Reading a minibinder interface on a PadR domain

The surface this binder covers runs from a group of helices across to two strands and the loop that joins them, mixing charged side chains, aromatic rings and exposed backbone. It belongs to a transcription regulator PadR N-terminal domain-containing protein from Halorientalis.

The target sequence is: MTEGESSTTTDVTYPDLSAFQRDVLIILRRLESSDEDSYGLAIKRHLEDRYDDDVNHGRLYPNLDELVELGLVERGEIDKRTNRYTLTADGLALLQSHADSLDELLD

The starting minibinder, 80 residues long, is: SEEEISDLIIDMLYDFYYNVKLVEDPKEKLEYVIDFFKIYNAARKYILENEKEDLEELYKKMIKLREEVLKEVEEQEKQQ

Co-folded model of the target and the binder:
Amino acid sequence: MTEGESSTTTDVTYPDLSAFQRDVLIILRRLESSDEDSYGLAIKRHLEDRYDDDVNHGRLYPNLDELVELGLVERGEIDKRTNRYTLTADGLALLQSHADSLDELLD
Amino acid sequence: SEEEISDLIIDMLYDFYYNVKLVEDPKEKLEYVIDFFKIYNAARKYILENEKEDLEELYKKMIKLREEVLKEVEEQEKQQ
């Protein structure tokens, strides 16, 4: 088996992420597709819509920070009081790879 | 609404905390530390009751981080 090597400088795979972290990546892609700013409250509100339930700040922010440390999300400043969270190339590639595997499975 | 105001304040406080980790210059870090405490002290009365425990945890983390930042500023000043 010749391994594809383009996918991991970090060796992070989709199964390594919690279900919540996977959902954060999905929400970030959704915000990007709709041209919405991806600050913390926006992410929180979209997750709450997805779950039809509250999402605690104390759960969201540490998970965002872990995704940044893993190299899947980039934290940047919109202004001095607000940060913006965006998918890195690695984060997008991880989502795309998973989507491709699902497409193959489902036809 | 009260929920929207509370959420905006909390988002800002978390962002100040993580900006200390994001920026490199110790004096810039210190500005975020100072702004965190100014906002916390002025705005904590607007925070909804169900958010207060998490906010206290963030406050404790920022106290600890402040100690680290103050050491960095002292070291920067010694090298001048």

All structures and effects described here come from computation, and none from experiment.

At the start, the binder's first helix lies across the site. Its Asp7 pairs with target Lys44 and Arg45, its Asp11, Tyr14 and Tyr18 gather around target Tyr61, and its Asp15 and Asn19 reach target Asn83. Each mutant is compared with the parent sequence, meaning the best design so far.

What happens when Met12Lys and Phe16Ile are made together in the first helix? The pair is predicted to strengthen binding. Lys12 keeps the methionine's contact with target Arg81 and adds a hydrogen bond to target Thr82, while Ile16 rests against Arg81, where the phenylalanine had no steady partner. Neither substitution can be credited alone, and both are carried forward.

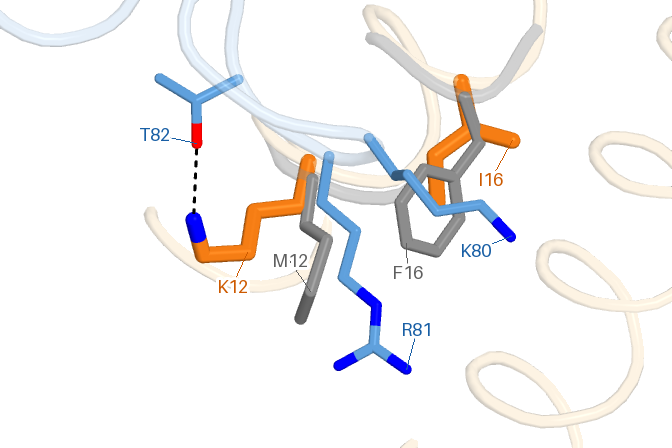
Met12Lys and Phe16Ile near target Lys80, Arg81 and Thr82, with old side chains gray, new ones orange and target residues blue. In every panel, a dashed line is a polar contact in that particular model; the discussion ignores those that don't recur across predictions.

How does Asp15Ala fare in the middle of that helix? It is computed to be favorable and joins the parent sequence. The aspartate hydrogen-bonds to target Tyr85 and the backbone of target Asn83, whereas alanine simply touches target Arg81 and Thr82. Binder Asn19 also gains a bond to the backbone of target Asp79. Perhaps burying the charge costs more than its hydrogen bonds repay.

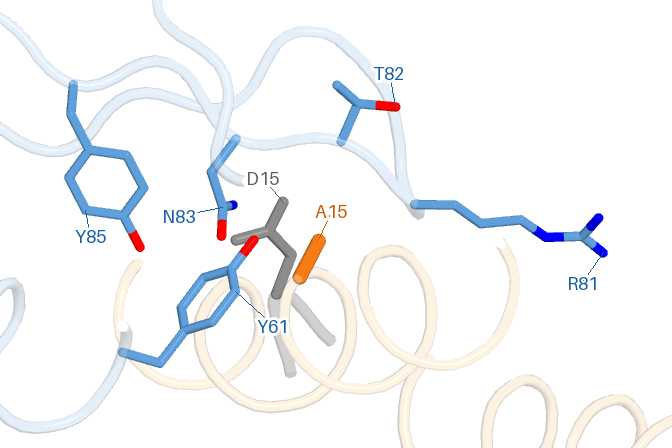
Asp15Ala with target Tyr61, Arg81, Thr82, Asn83 and Tyr85.

Does Ile10Met, also in the first helix, make a difference? This mutant is predicted to bind better and becomes the parent sequence. Both side chains lie against target His57, though unbranched methionine may fit the ring more easily. Elsewhere, binder Asn19 gains a bond to the backbone of target Thr82, while binder Lys12 loses its bond to Thr82 and binder Asp7 its salt bridge to target Arg45, so the cause is uncertain.

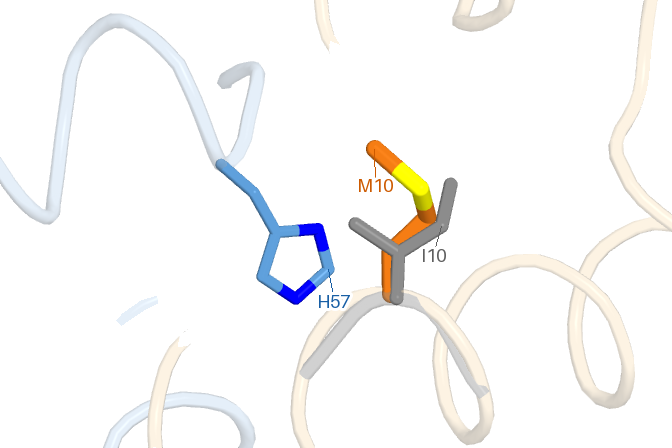
Ile10Met beside target His57.

What if Asn19Gln lengthens the amide facing the target's loop? The calculation strongly disfavors it, so Asn19 stays. Asparagine hydrogen-bonds to the backbone of target Asp79, Lys80 and Thr82, and to target Asn83. Glutamine keeps only a contact with target Glu77, suggesting that one extra carbon puts the amide out of register with the loop.

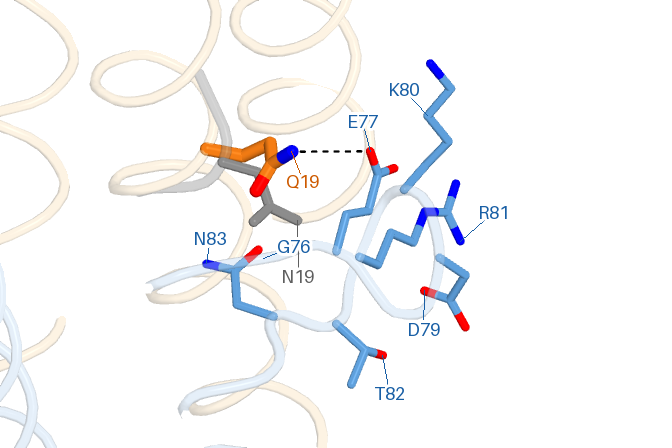
Asn19Gln with target Glu77, Asp79, Lys80, Thr82 and Asn83.

And if Asn19Gln comes with Lys12Gln? Binding is predicted to be far weaker than for the parent sequence, and neither is kept. Gln12 touches target Arg81 as lysine does. Gln19 retains the bond to target Asn83 but misses the loop backbone, which is the likely problem given the single mutant.

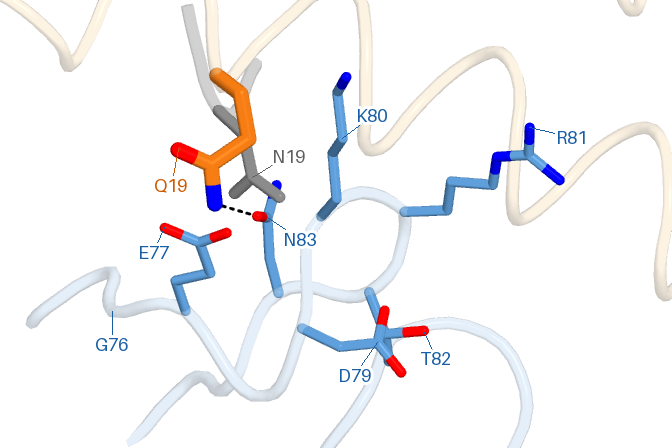
Asn19Gln in the double mutant, with target Glu77, Asp79, Lys80, Thr82 and Asn83.

What does Asp35Gln do in the binder's second helix? It is predicted to diminish binding sharply and is set aside. A salt bridge with target Arg81 becomes a neutral contact, and binder Asp11 loses contacts with target His57 and Tyr61. The arginine appears to need an opposite charge here.

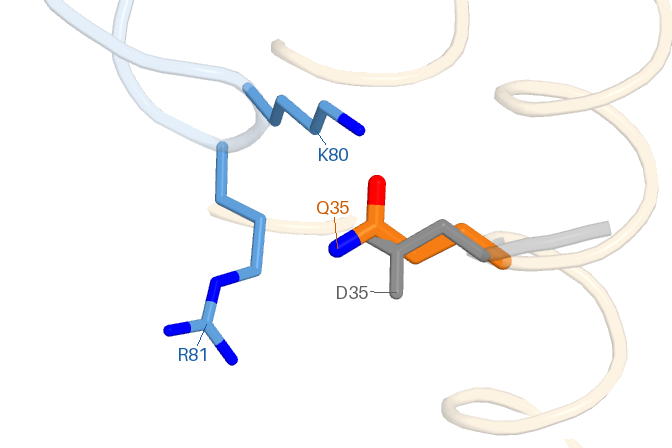
Asp35Gln near target Lys80 and Arg81.

How about Tyr14Lys together with Asp35Trp? The combination is computed to be highly unfavorable and is dropped. In the parent sequence, Tyr14 covers target His57, Gly58 and Tyr61, and Asp35 pairs with target Arg81. The mutant cannot be placed reliably on the target, so its contacts are unknown and the blame cannot be divided.

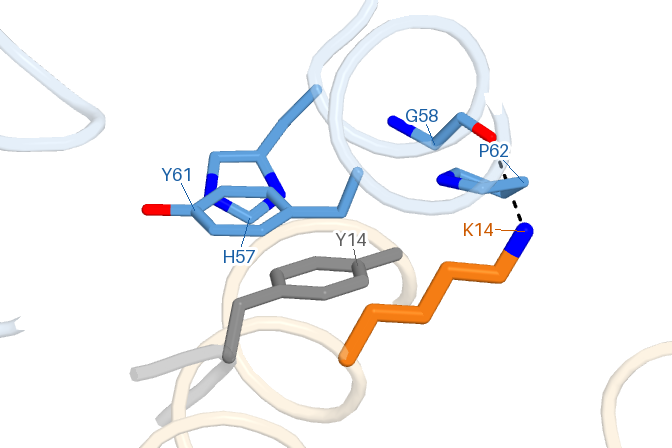
Tyr14Lys with target His57, Gly58, Tyr61 and Pro62.

What follows when Tyr32Phe removes a hydroxyl from the second helix? The mutant is predicted to bind much worse, and tyrosine remains. The ring still meets target Lys80, but the hydrogen bond and packing with target Glu77 disappear. The hydroxyl probably helps tie this helix to the target's strand.

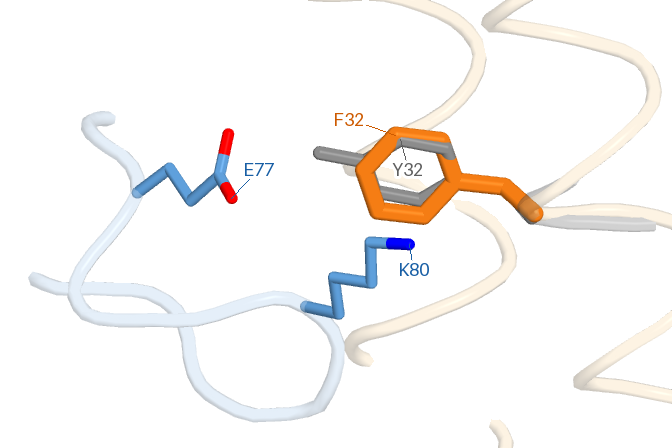
Tyr32Phe beside target Glu77 and Lys80.

Asp11Glu keeps a charge in the first helix and extends its reach, but to what effect? It is predicted to weaken binding and is not adopted. Glutamate hydrogen-bonds to the backbone of target Gly40 as well as Leu41, yet gives up the aspartate's bonds to target His57 and Tyr61. The shorter acid seems better placed to bridge these two target helices.

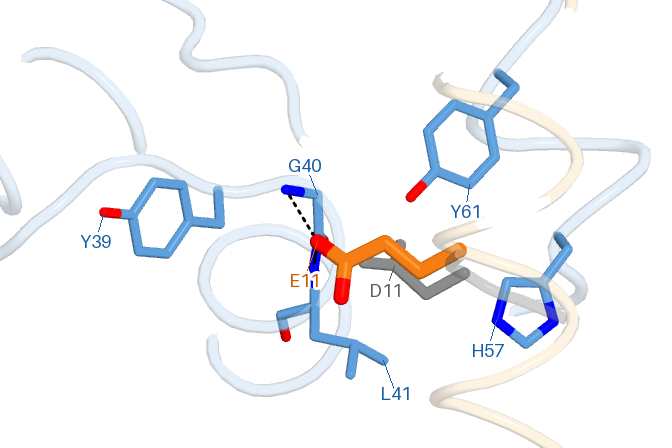
Asp11Glu among target Gly40, Leu41, His57 and Tyr61.

What comes of Leu22Phe, near the end of the first helix? It is heavily disfavored by the calculation, leaving leucine in place. Leucine lies along the target strand at Arg75, Gly76 and Glu77, while phenylalanine touches target Val68 and Arg75. Binder Tyr18 and Asn19 also lose contacts with that strand, so the larger ring may disturb its neighbors.

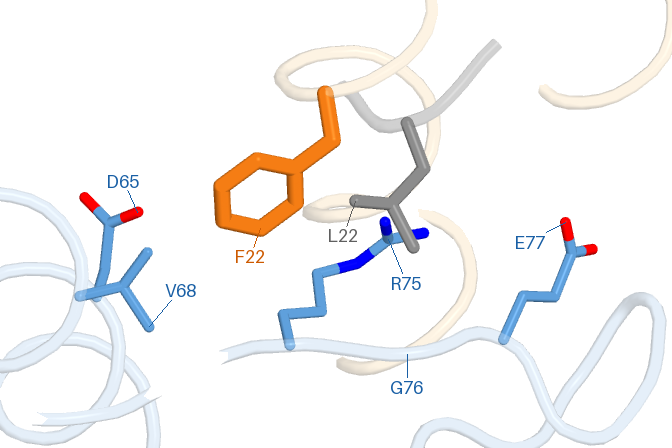
Leu22Phe with target Val68, Arg75, Gly76 and Glu77.

Does trimming one carbon with Ile16Val matter? A large loss of binding is predicted, so isoleucine is retained. Both residues touch target Arg81, and the local contacts do not explain the size of the effect. Farther along the helix, binder Asp11 loses contacts with target His57 and Tyr61.

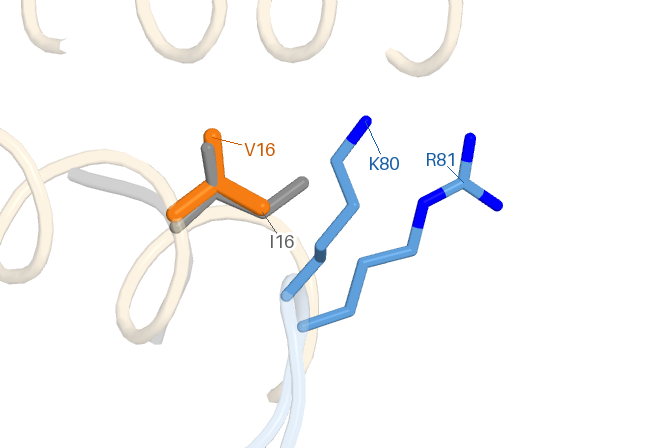
Ile16Val near target Lys80 and Arg81.

What about Leu8Ile, which moves a side-chain branch early in the first helix? It is computed to be unfavorable and is left out. Either residue only grazes target Leu41. Any effect is probably indirect, since binder Asp11 loses its bond to target His57 and binder Asn19 its bond to the backbone of target Thr82.

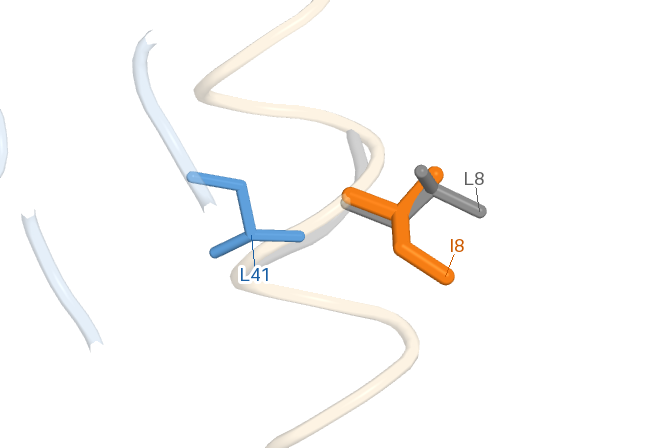
Leu8Ile beside target Leu41.

How does the first helix respond to Tyr14Thr? Predicted binding falls steeply, and the parent sequence stands. Threonine reaches target Tyr61 but not His57 or Gly58, and nearby binder Asp11 loses its hold on His57. A short side chain apparently cannot span this patch.

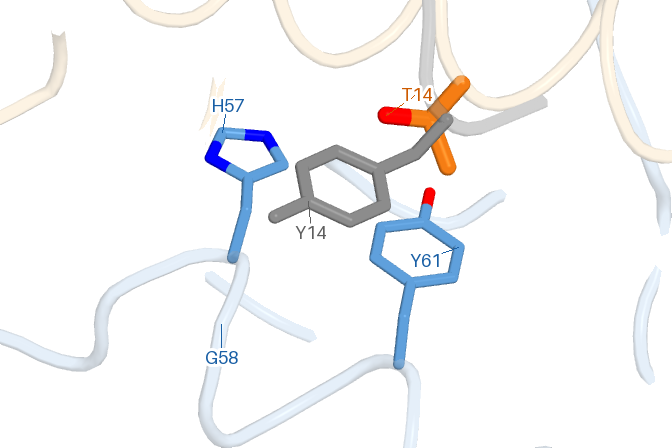
Tyr14Thr with target His57, Gly58 and Tyr61.

What does Glu31Tyr bring to the second helix? It is predicted to weaken binding greatly and is discarded. Tyrosine rests against target Lys80, where glutamate forms a salt bridge. As at binder position 35, packing seems a poor replacement for charge pairing with this basic loop.

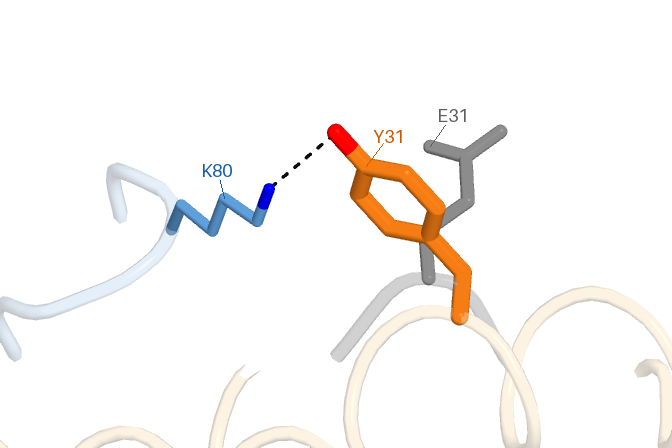
Glu31Tyr beside target Lys80.

What if Tyr14Met exchanges the ring for a flexible chain? Predicted binding is essentially unchanged, and the parent sequence keeps tyrosine. Methionine misses target Gly58 but still touches target His57 and Tyr61. Set beside threonine, this suggests that reach and nonpolar surface matter more here than aromaticity.

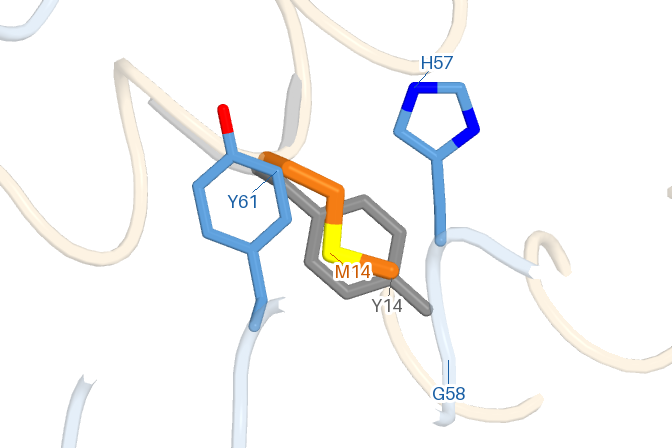
Tyr14Met with target His57, Gly58 and Tyr61.

How is Asp7Glu received near the start of the first helix? The calculation finds it about neutral, so aspartate stays. Glutamate preserves the salt bridge to target Lys44, although it leaves target His57 and approaches the like charge of target Glu48. Acid length seems less critical here than at binder position 11.

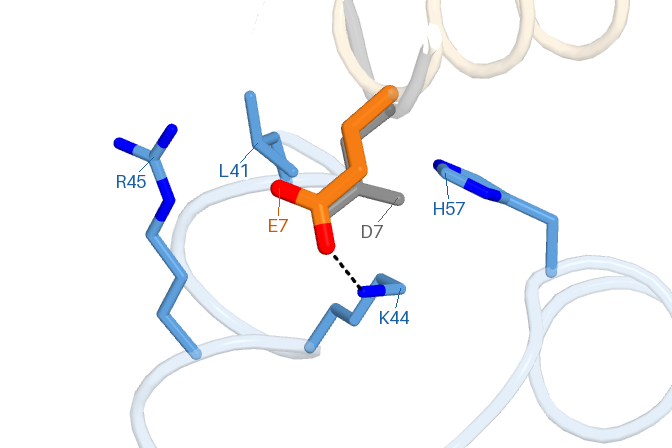
Asp7Glu with target Leu41, Lys44, Arg45 and His57.

What happens when Asp54Asn removes a charge from the third helix? This mutant is predicted to bind far worse and is not kept. Aspartate only skims target Asn56 and Gly58, while asparagine settles against Gly58. Binder Asp11 and Tyr14 both lose contacts, so a closer approach here may unsettle the first helix.

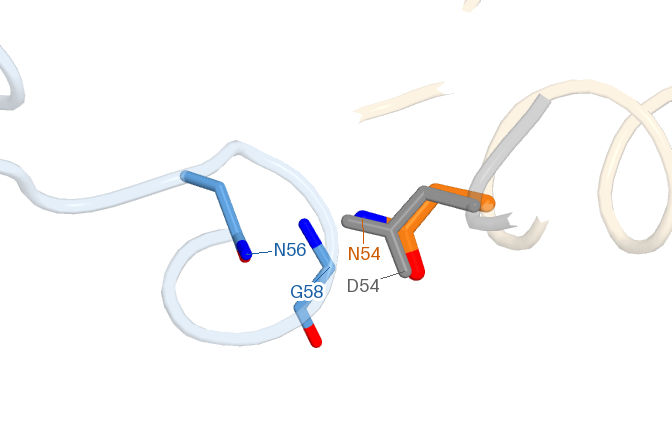
Asp54Asn near target Asn56 and Gly58.

And Asp54His at the same position? It is disfavored by the calculation, though less severely, and Asp54 remains. Histidine lies against both target Asn56 and Gly58, but binder Tyr14 loses Gly58 and binder Asp11 its packing with target Tyr61. Again, contact at the edge may come at the center's expense.

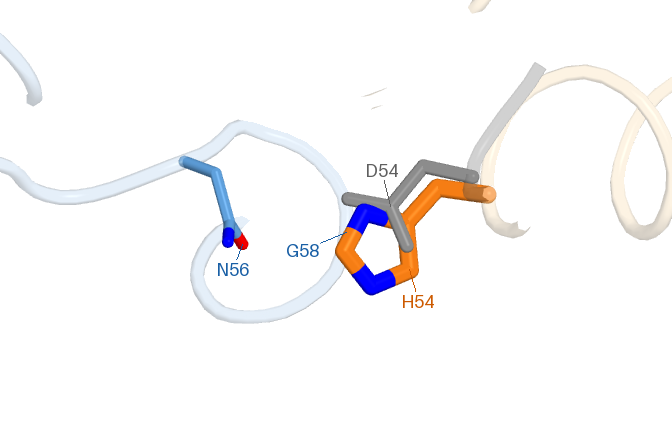
Asp54His near target Asn56 and Gly58.

What is the effect of Tyr18Phe in the first helix? It is predicted to diminish binding markedly, so tyrosine is kept. Both rings contact target Tyr61, Asp65 and Arg75, which leaves the hydroxyl's value unexplained, although binder Asp11 loses contacts with target Gly40 and His57.

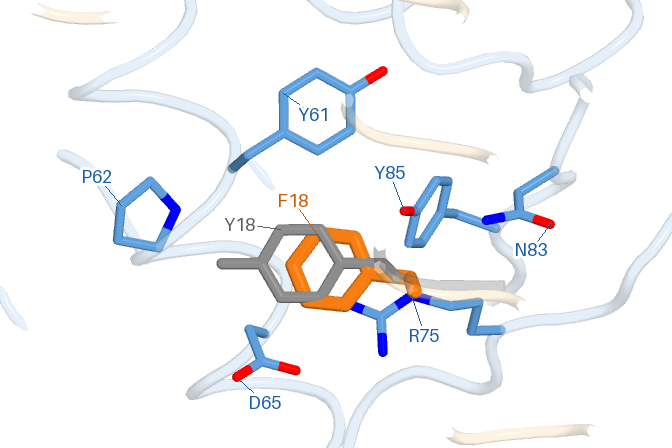
Tyr18Phe with target Tyr61, Asp65, Arg75, Asn83 and Tyr85.

The best design of the series carries Ile10Met, Met12Lys, Asp15Ala and Phe16Ile, and is predicted to bind far better than the start, with a confidently modelled interface.

Its sequence is: SEEEISDLIMDKLYAIYYNVKLVEDPKEKLEYVIDFFKIYNAARKYILENEKEDLEELYKKMIKLREEVLKEVEEQEKQQ

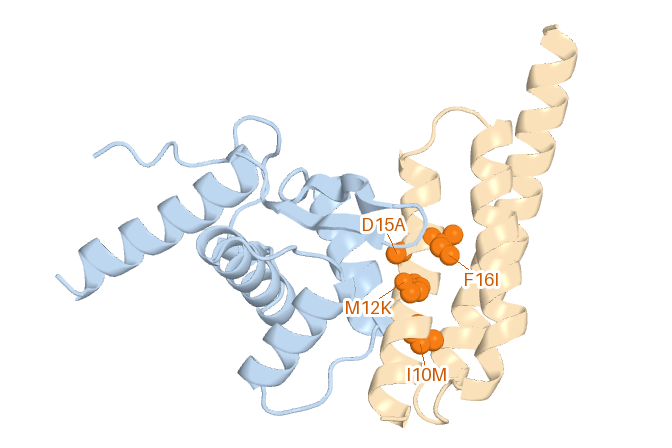
The whole final complex, with the target pale blue, the binder pale orange and side chains that differ from the start as orange spheres.

Against this target's helices, the predictions favor a binder with aspartate at 11 to link the target's Leu41 backbone, His57 and Tyr61, methionine at 10, tyrosine or methionine at 14, and tyrosine at 18. Either acid at binder position 7 serves target Lys44. Toward the strands and loop, they favor a small, uncharged alanine at binder position 15, isoleucine at 16 (introduced alongside Lys12), asparagine at 19 to bond with the loop backbone, and leucine at 22. From the binder's second helix, they favor acids at 31 and 35 for target Lys80 and Arg81, and the Tyr32 hydroxyl for target Glu77.

The calculations argue against neutralizing those acids, lengthening binder residues 11 or 19, shortening 14 or 16, enlarging 22, or removing the hydroxyls at 18 and 32. Even binder Leu8 and Asp54, which hardly meet the target, are predicted to serve better than the replacements tried.